# Nanobody substitutions against a bacterial nucleotidyl transferase domain protein

The target is a bacterial polymerase nucleotidyl transferase domain-containing protein.

Target sequence: MEQKEILEGLRVYKKRFSKQYGILDIGVFGSVARGDYDNESDVDIVVRLQKQDLFLLAGLKYDLEETFHRSIDIVAYRDTMNPFLKKRIDREAVYV

Starting nanobody, numbered sequentially along the chain: QVQLQESGGGLVQPGGSLRLSCAASGFVGSIRAMSWVRQAPGEGREWVSGIHLRRGVTDYADSVKGRFTIARDNVKNTLYLLMDSLKSDDTAVYYCAKVTNPLYWDRLSYLDSWGQGTQVTVSS

All structures and outcomes are computed rather than measured, with each effect drawn from a comparison of predicted interfaces.

## Val57→Phe

The substitution Val57→Phe in the binder's CDR2 ranks lower than the starting design, which remains the baseline. Valine rests against target Phe17 and Gln20, whereas the variant cannot be placed reliably on the target. The ring may be too bulky for this spot.

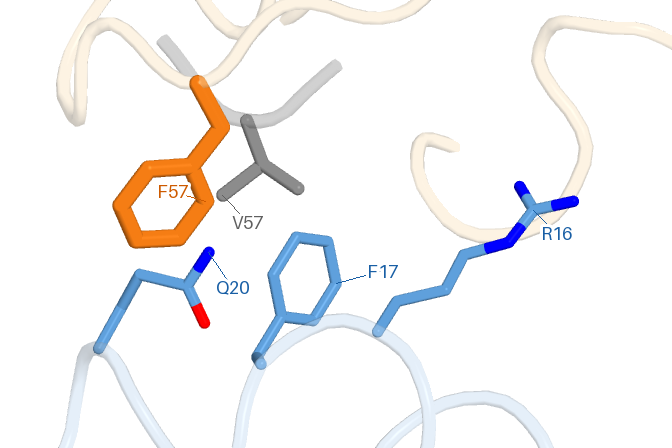
Val57→Phe, with the old side chain in gray, the new one in orange, and target Arg16, Phe17 and Gln20 in blue. The close-ups each come from a single predicted structure, whose polar contacts are dashed; the description keeps to bonds found in a majority of the models.

## Leu53→Val and Arg55→Ser

Together, Leu53→Val and Arg55→Ser in CDR2 give a predicted gain and become the baseline. Position 53 has no consistent target contact in either form. Arg55 lies against target Phe17, hydrogen-bonds to Tyr21 and the Gly59 backbone, and forms a salt bridge with Asp63. Serine gives up those bonds, but keeps a backbone hydrogen bond to target Gln20 and sits against Tyr21.

Binder Arg54 now bonds to target Tyr21, Gly59 and Asp63. A small neighbor plausibly frees that site for it, although the effects of the two substitutions cannot be separated.

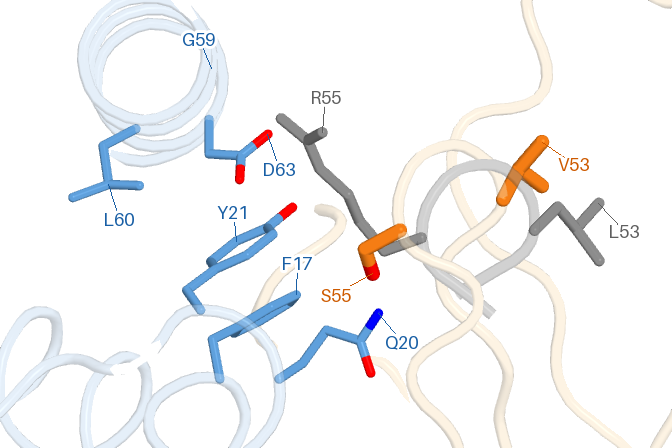
Leu53→Val and Arg55→Ser with target Phe17, Gln20, Tyr21, Gly59 and Asp63.

## His52→Arg

Predicted affinity is lower with His52→Arg in CDR2. Histidine touches target Phe17; arginine also reaches Glu66, forms a salt bridge with Asp63 and hydrogen-bonds to Thr67. However, the binder shifts, its Arg32 loses a salt bridge with target Glu66, and its Arg54 leaves target Gly59. The new contacts apparently do not repay those they displace.

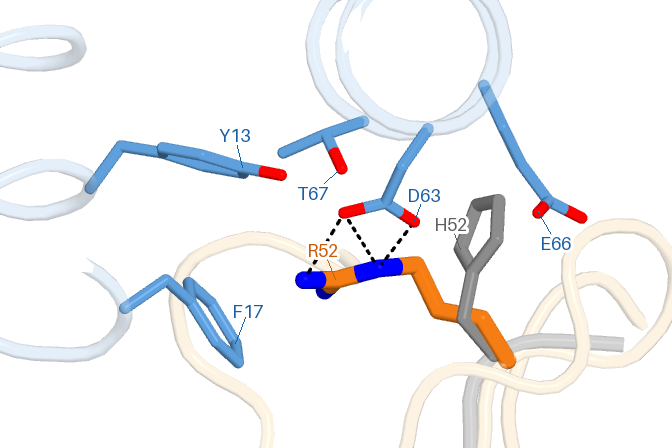
His52→Arg with target Phe17, Asp63, Glu66 and Thr67, the old binder laid onto the new pose.

## His52→Gly and Arg54→Tyr

Combining His52→Gly with Arg54→Tyr brings a large predicted loss. Glycine removes the ring that meets target Phe17, and tyrosine removes the charge that pairs with target Asp63. No dependable binding arrangement emerges, and either substitution could be responsible.

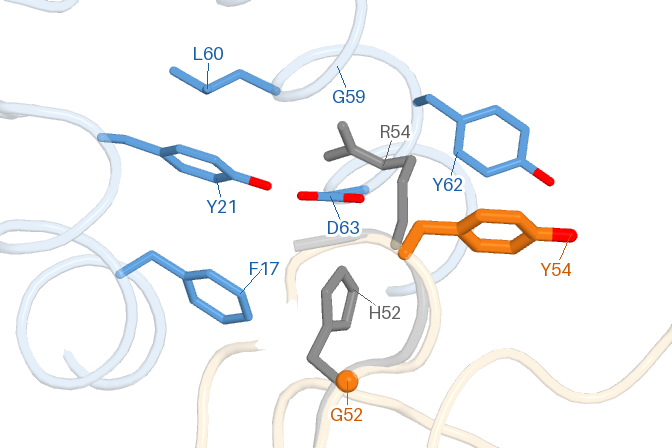
His52→Gly and Arg54→Tyr laid onto the earlier design's pose, with target Phe17, Tyr21, Gly59 and Asp63.

## Arg54→Ser and Asp106→Asn

The variant with Arg54→Ser in CDR2 and Asp106→Asn in CDR3 ranks far lower. In the baseline, these residues form salt bridges with target Asp63 and Arg16, respectively. Both replacements are neutral, so lost charge pairing is a likely cause, but the variant's placement is uncertain and neither substitution is isolated.

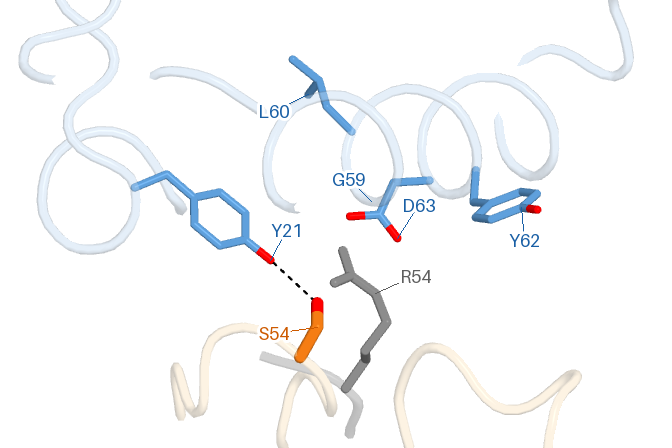
Arg54→Ser with target Tyr21, Gly59, Tyr62 and Asp63.

## His52→Trp

With His52→Trp, the nanobody is expected to be a much weaker binder. The modelled complex is too uncertain to show whether the contact with target Phe17 survives. Tryptophan and arginine are both larger than histidine, which suggests that this position tolerates extra bulk poorly.

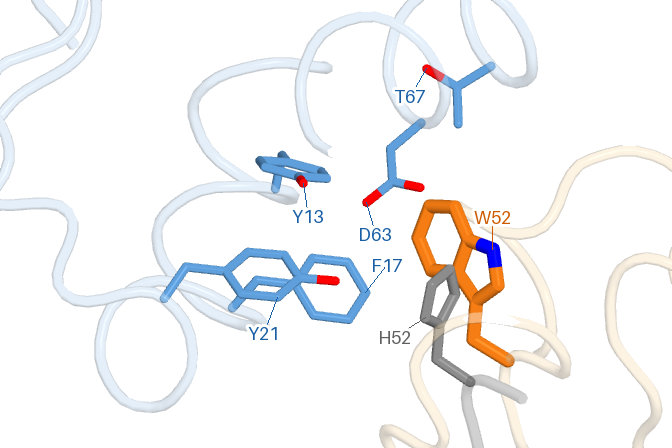
His52→Trp with target Tyr13, Phe17, Tyr21, Asp63 and Thr67.

## Ser55→Arg and Leu108→Glu

Pairing Ser55→Arg with Leu108→Glu in CDR3 produces a predicted loss. The restored arginine again bonds to target Tyr21 and Asp63, while binder Arg54 loses target Gly59 and binder Val57 loses target Gln20. This fits the idea that adjacent arginines compete for one site. Position 108 makes no lasting target contact before or after, though its new charge could also matter.

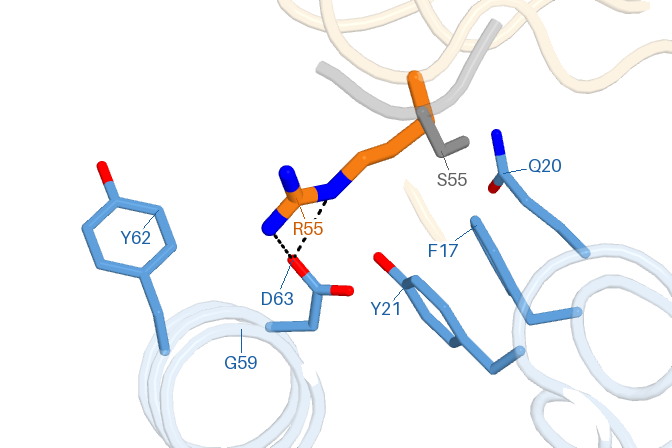
Ser55→Arg with target Phe17, Gln20, Tyr21, Gly59 and Asp63.

## Arg54→Tyr

On its own, Arg54→Tyr ranks far lower than the baseline. Arginine offers reach, positive charge and several hydrogen-bond donors, which suit target Asp63, Tyr21 and the Gly59 backbone. Tyrosine cannot supply that combination, probably explaining why the variant finds no convincing position. This substitution is thus damaging even with binder His52 intact.

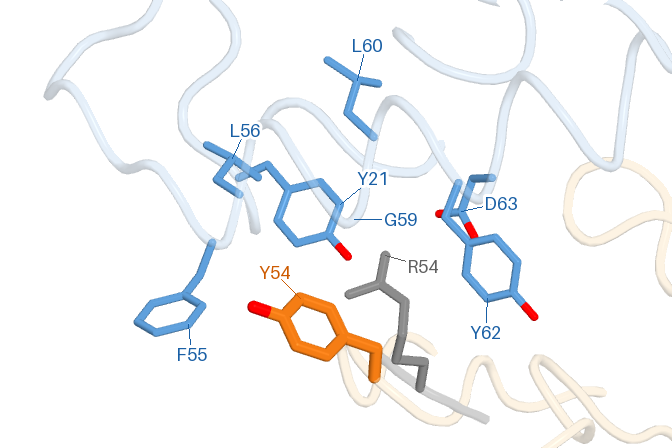
Arg54→Tyr with target Tyr21, Gly59, Tyr62 and Asp63.

## Val99→Ala

Predicted affinity is higher with Val99→Ala in CDR3, and the substitution joins the baseline. Neither side chain makes regular contact with the target, so contacts do not explain the gain. The smaller residue might let the loop settle more favorably.

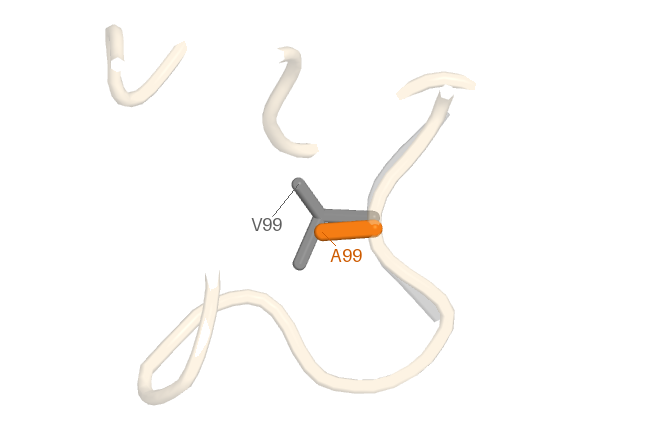
Val99→Ala, with no target residue close enough to be drawn.

## Ser109→Arg

Ser109→Arg in CDR3 leaves predicted affinity essentially unchanged, and the baseline keeps serine. Neither residue engages the target consistently, so the added charge seems to find no partner there.

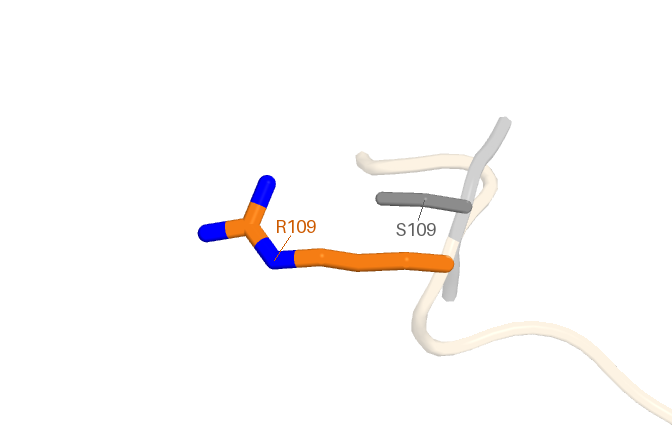
Ser109→Arg, with no target residue near enough to appear.

## Tyr104→Gln and Trp105→Glu

A large predicted loss follows from Tyr104→Gln with Trp105→Glu in CDR3. In the baseline, these rings lie against target Val12 and Arg16, respectively, on a helical surface. With flexible polar side chains in their place, the binder has no well-defined docking position. Glutamate could in principle pair with arginine, but that evidently does not rescue this combination.

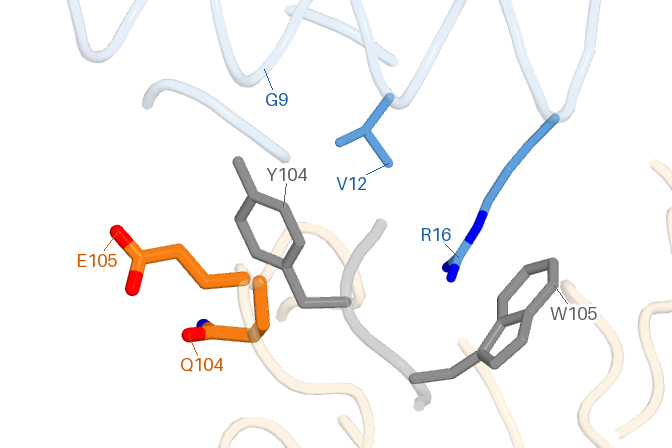
Tyr104→Gln and Trp105→Glu laid onto the earlier design's pose, with target Gly9, Val12 and Arg16.

## Tyr104→Ser

The Tyr104→Ser variant is expected to be a weaker binder. Serine loses the contact with target Val12, presumably because it is too short. Changes also reach CDR2: binder Arg54 loses its hydrogen bond to target Tyr21 and its contact with Tyr62, and binder Ser55 leaves target Phe17. New contacts, including a hydrogen bond from binder His52 to target Asp63, do not appear to compensate.

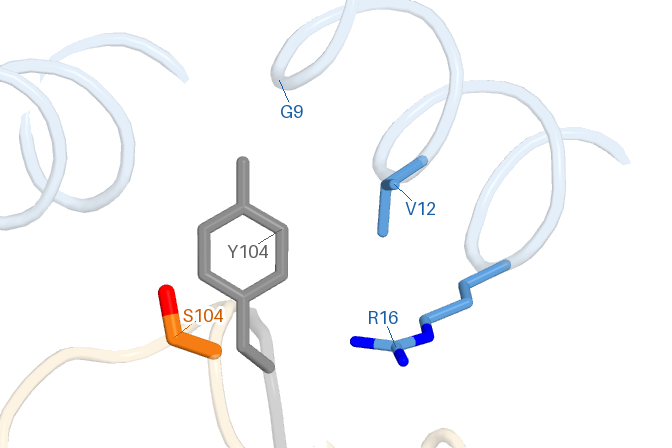
Tyr104→Ser with target Gly9, Val12 and Arg16.

## Ser55→Arg and Tyr104→Leu

Predicted affinity is much lower when Ser55→Arg accompanies Tyr104→Leu. The baseline serine meets target Phe17, Gln20 and Tyr21, and the tyrosine covers target Val12. The variant yields no trustworthy geometry for comparison. Crowding of binder Arg54 and loss of the flat ring are both possible causes.

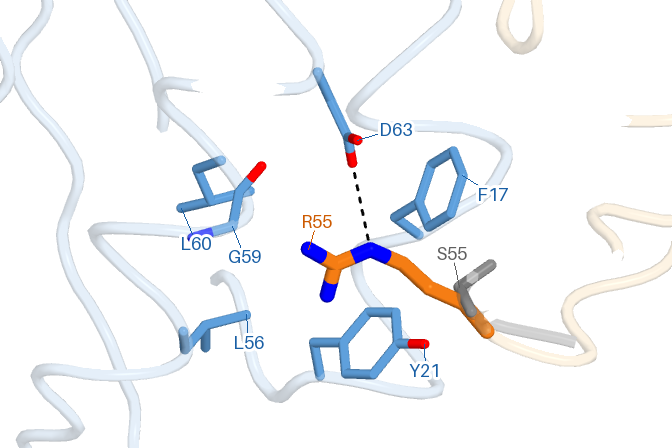
Ser55→Arg with target Phe17, Tyr21, Gly59 and Asp63.

## Trp105→Phe

Trp105→Phe ranks higher and is carried into the baseline. Both rings lie against target Arg16, as aromatic faces often do with arginine's flat, charged end. The contact partner is unchanged and does not account for the gain, though the smaller ring may fit more easily.

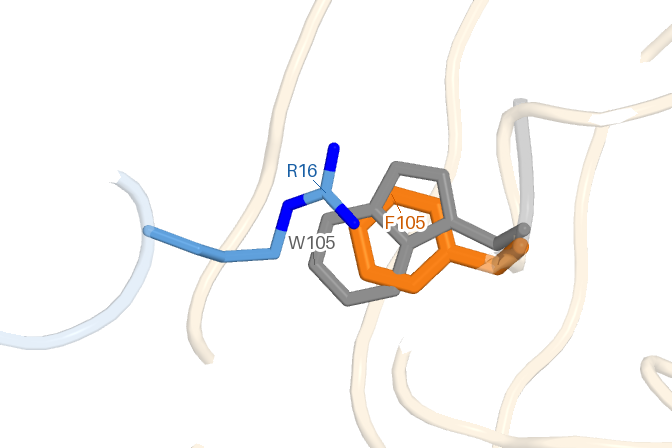
Trp105→Phe with target Arg16.

## Ser55→Arg and Tyr104→Phe

Making Ser55→Arg alongside Tyr104→Phe causes a large predicted loss. Phenylalanine keeps the contact with target Val12 and adds Gly9. Binder Arg55 bonds to target Tyr21, Asp63 and the Gly59 backbone, while binder Arg54 again loses its hold on Gly59. Every variant restoring Arg55 ranks lower, which supports competition between the arginines, but each carries a second substitution. Here, removing the tyrosine hydroxyl may contribute.

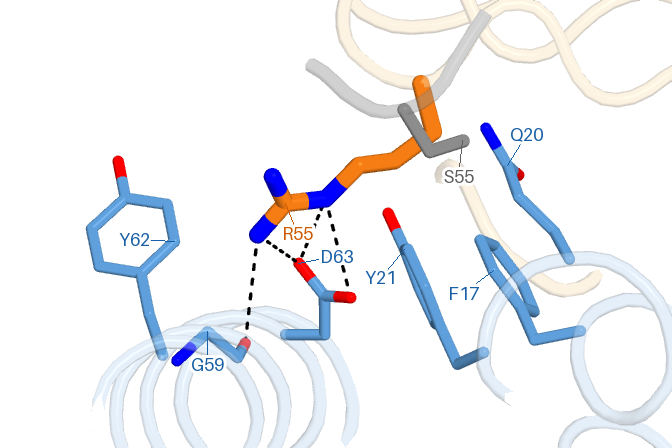
Ser55→Arg with target Phe17, Gln20, Tyr21, Gly59 and Asp63.

## Phe105→Gln

With Phe105→Gln, the design is expected to be a far weaker binder. The ring that rests on target Arg16 is gone, and the complex can no longer be modelled with confidence. Taken with the tryptophan and glutamate results, this suggests that position 105 needs an aromatic face.

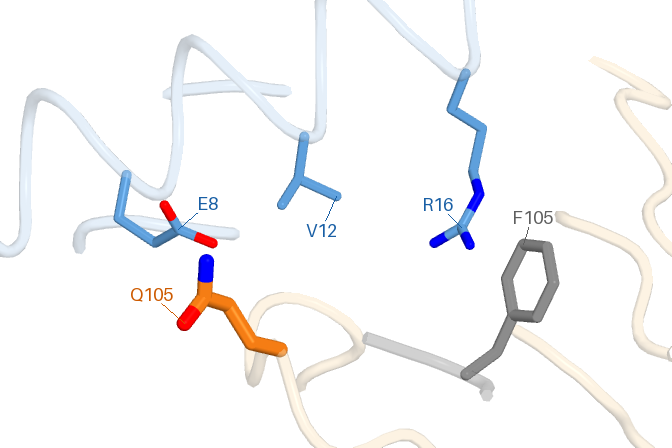
Phe105→Gln laid onto the earlier design's pose, with target Glu8, Val12 and Arg16.

## Asp59→Trp

Asp59→Trp in the binder's CDR2 ranks lower, so the baseline stands. Aspartate forms a salt bridge with target Arg16, while tryptophan simply leans against Lys15 and Arg16. Elsewhere, binder His52, Asn101 and Pro102 gain contacts, but Ser55 loses target Phe17 and its bond to Gln20, and binder Arg54 loses target Tyr62. Charge pairing seems more useful here than added surface.

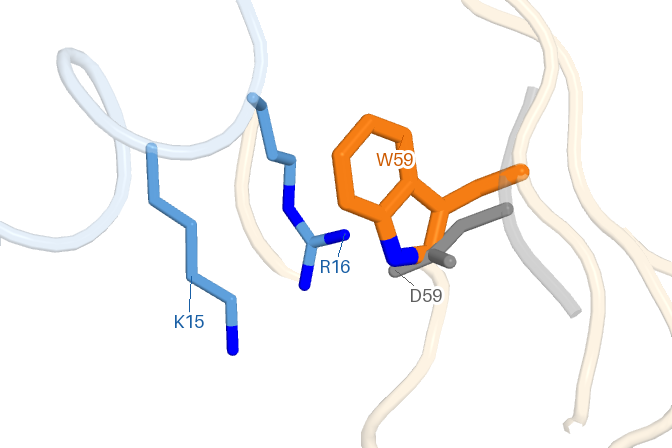
Asp59→Trp with target Lys15 and Arg16.

## The resulting design

The best design carries Leu53→Val, Arg55→Ser, Val99→Ala and Trp105→Phe. It ranks far higher than the starting nanobody, and its predicted interface is moderately confident.

Final sequence: QVQLQESGGGLVQPGGSLRLSCAASGFVGSIRAMSWVRQAPGEGREWVSGIHVRSGVTDYADSVKGRFTIARDNVKNTLYLLMDSLKSDDTAVYYCAKATNPLYFDRLSYLDSWGQGTQVTVSS

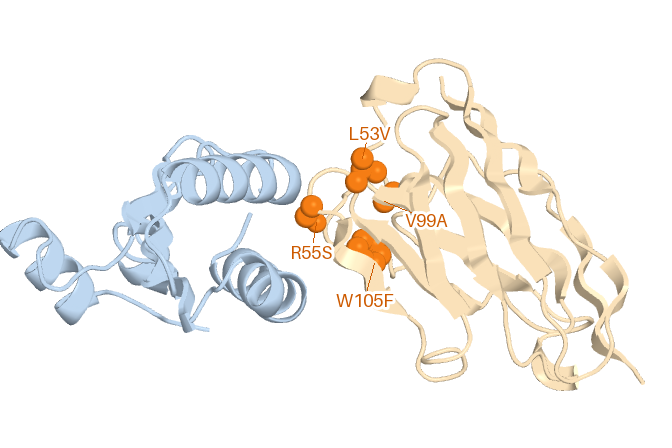
The whole final complex, with the target pale blue, the binder pale orange and the side chains that differ from the start as orange spheres.

## What this target wants from a binder

In CDR2, the predictions favor an arginine at binder position 54 to serve target Tyr21, Gly59 and Asp63, with a small serine at 55, introduced together with Val53. They prefer binder His52 and Val57 against target Phe17 over the larger residues tried.

Around target Arg16, they favor an aromatic ring at binder position 105, with phenylalanine ahead of tryptophan, and a negative charge at binder position 59. Binder Asp106 supplies another salt bridge, though its contribution is not isolated. Tyrosine at binder position 104 suits target Val12, and alanine is preferred to valine at binder position 99 despite having no steady partner.

The modelled interface also uses binder Arg32 and Arg107 to pair with target Glu66 and Glu8, respectively. Binder Asn101 bonds to the target Thr67 backbone, binder Pro102 meets target Glu66, and binder Leu103 nestles among target Gly9, Val12, Tyr13 and Thr67. These binder positions are untested by substitution.

The predictions argue against replacing Arg54, placing a second arginine at 55, adding bulk at 52 or 57, or trading the rings at 104 and 105 for polar, nonaromatic side chains. They also disfavor new contacts that come at the expense of Arg54's hold on the target.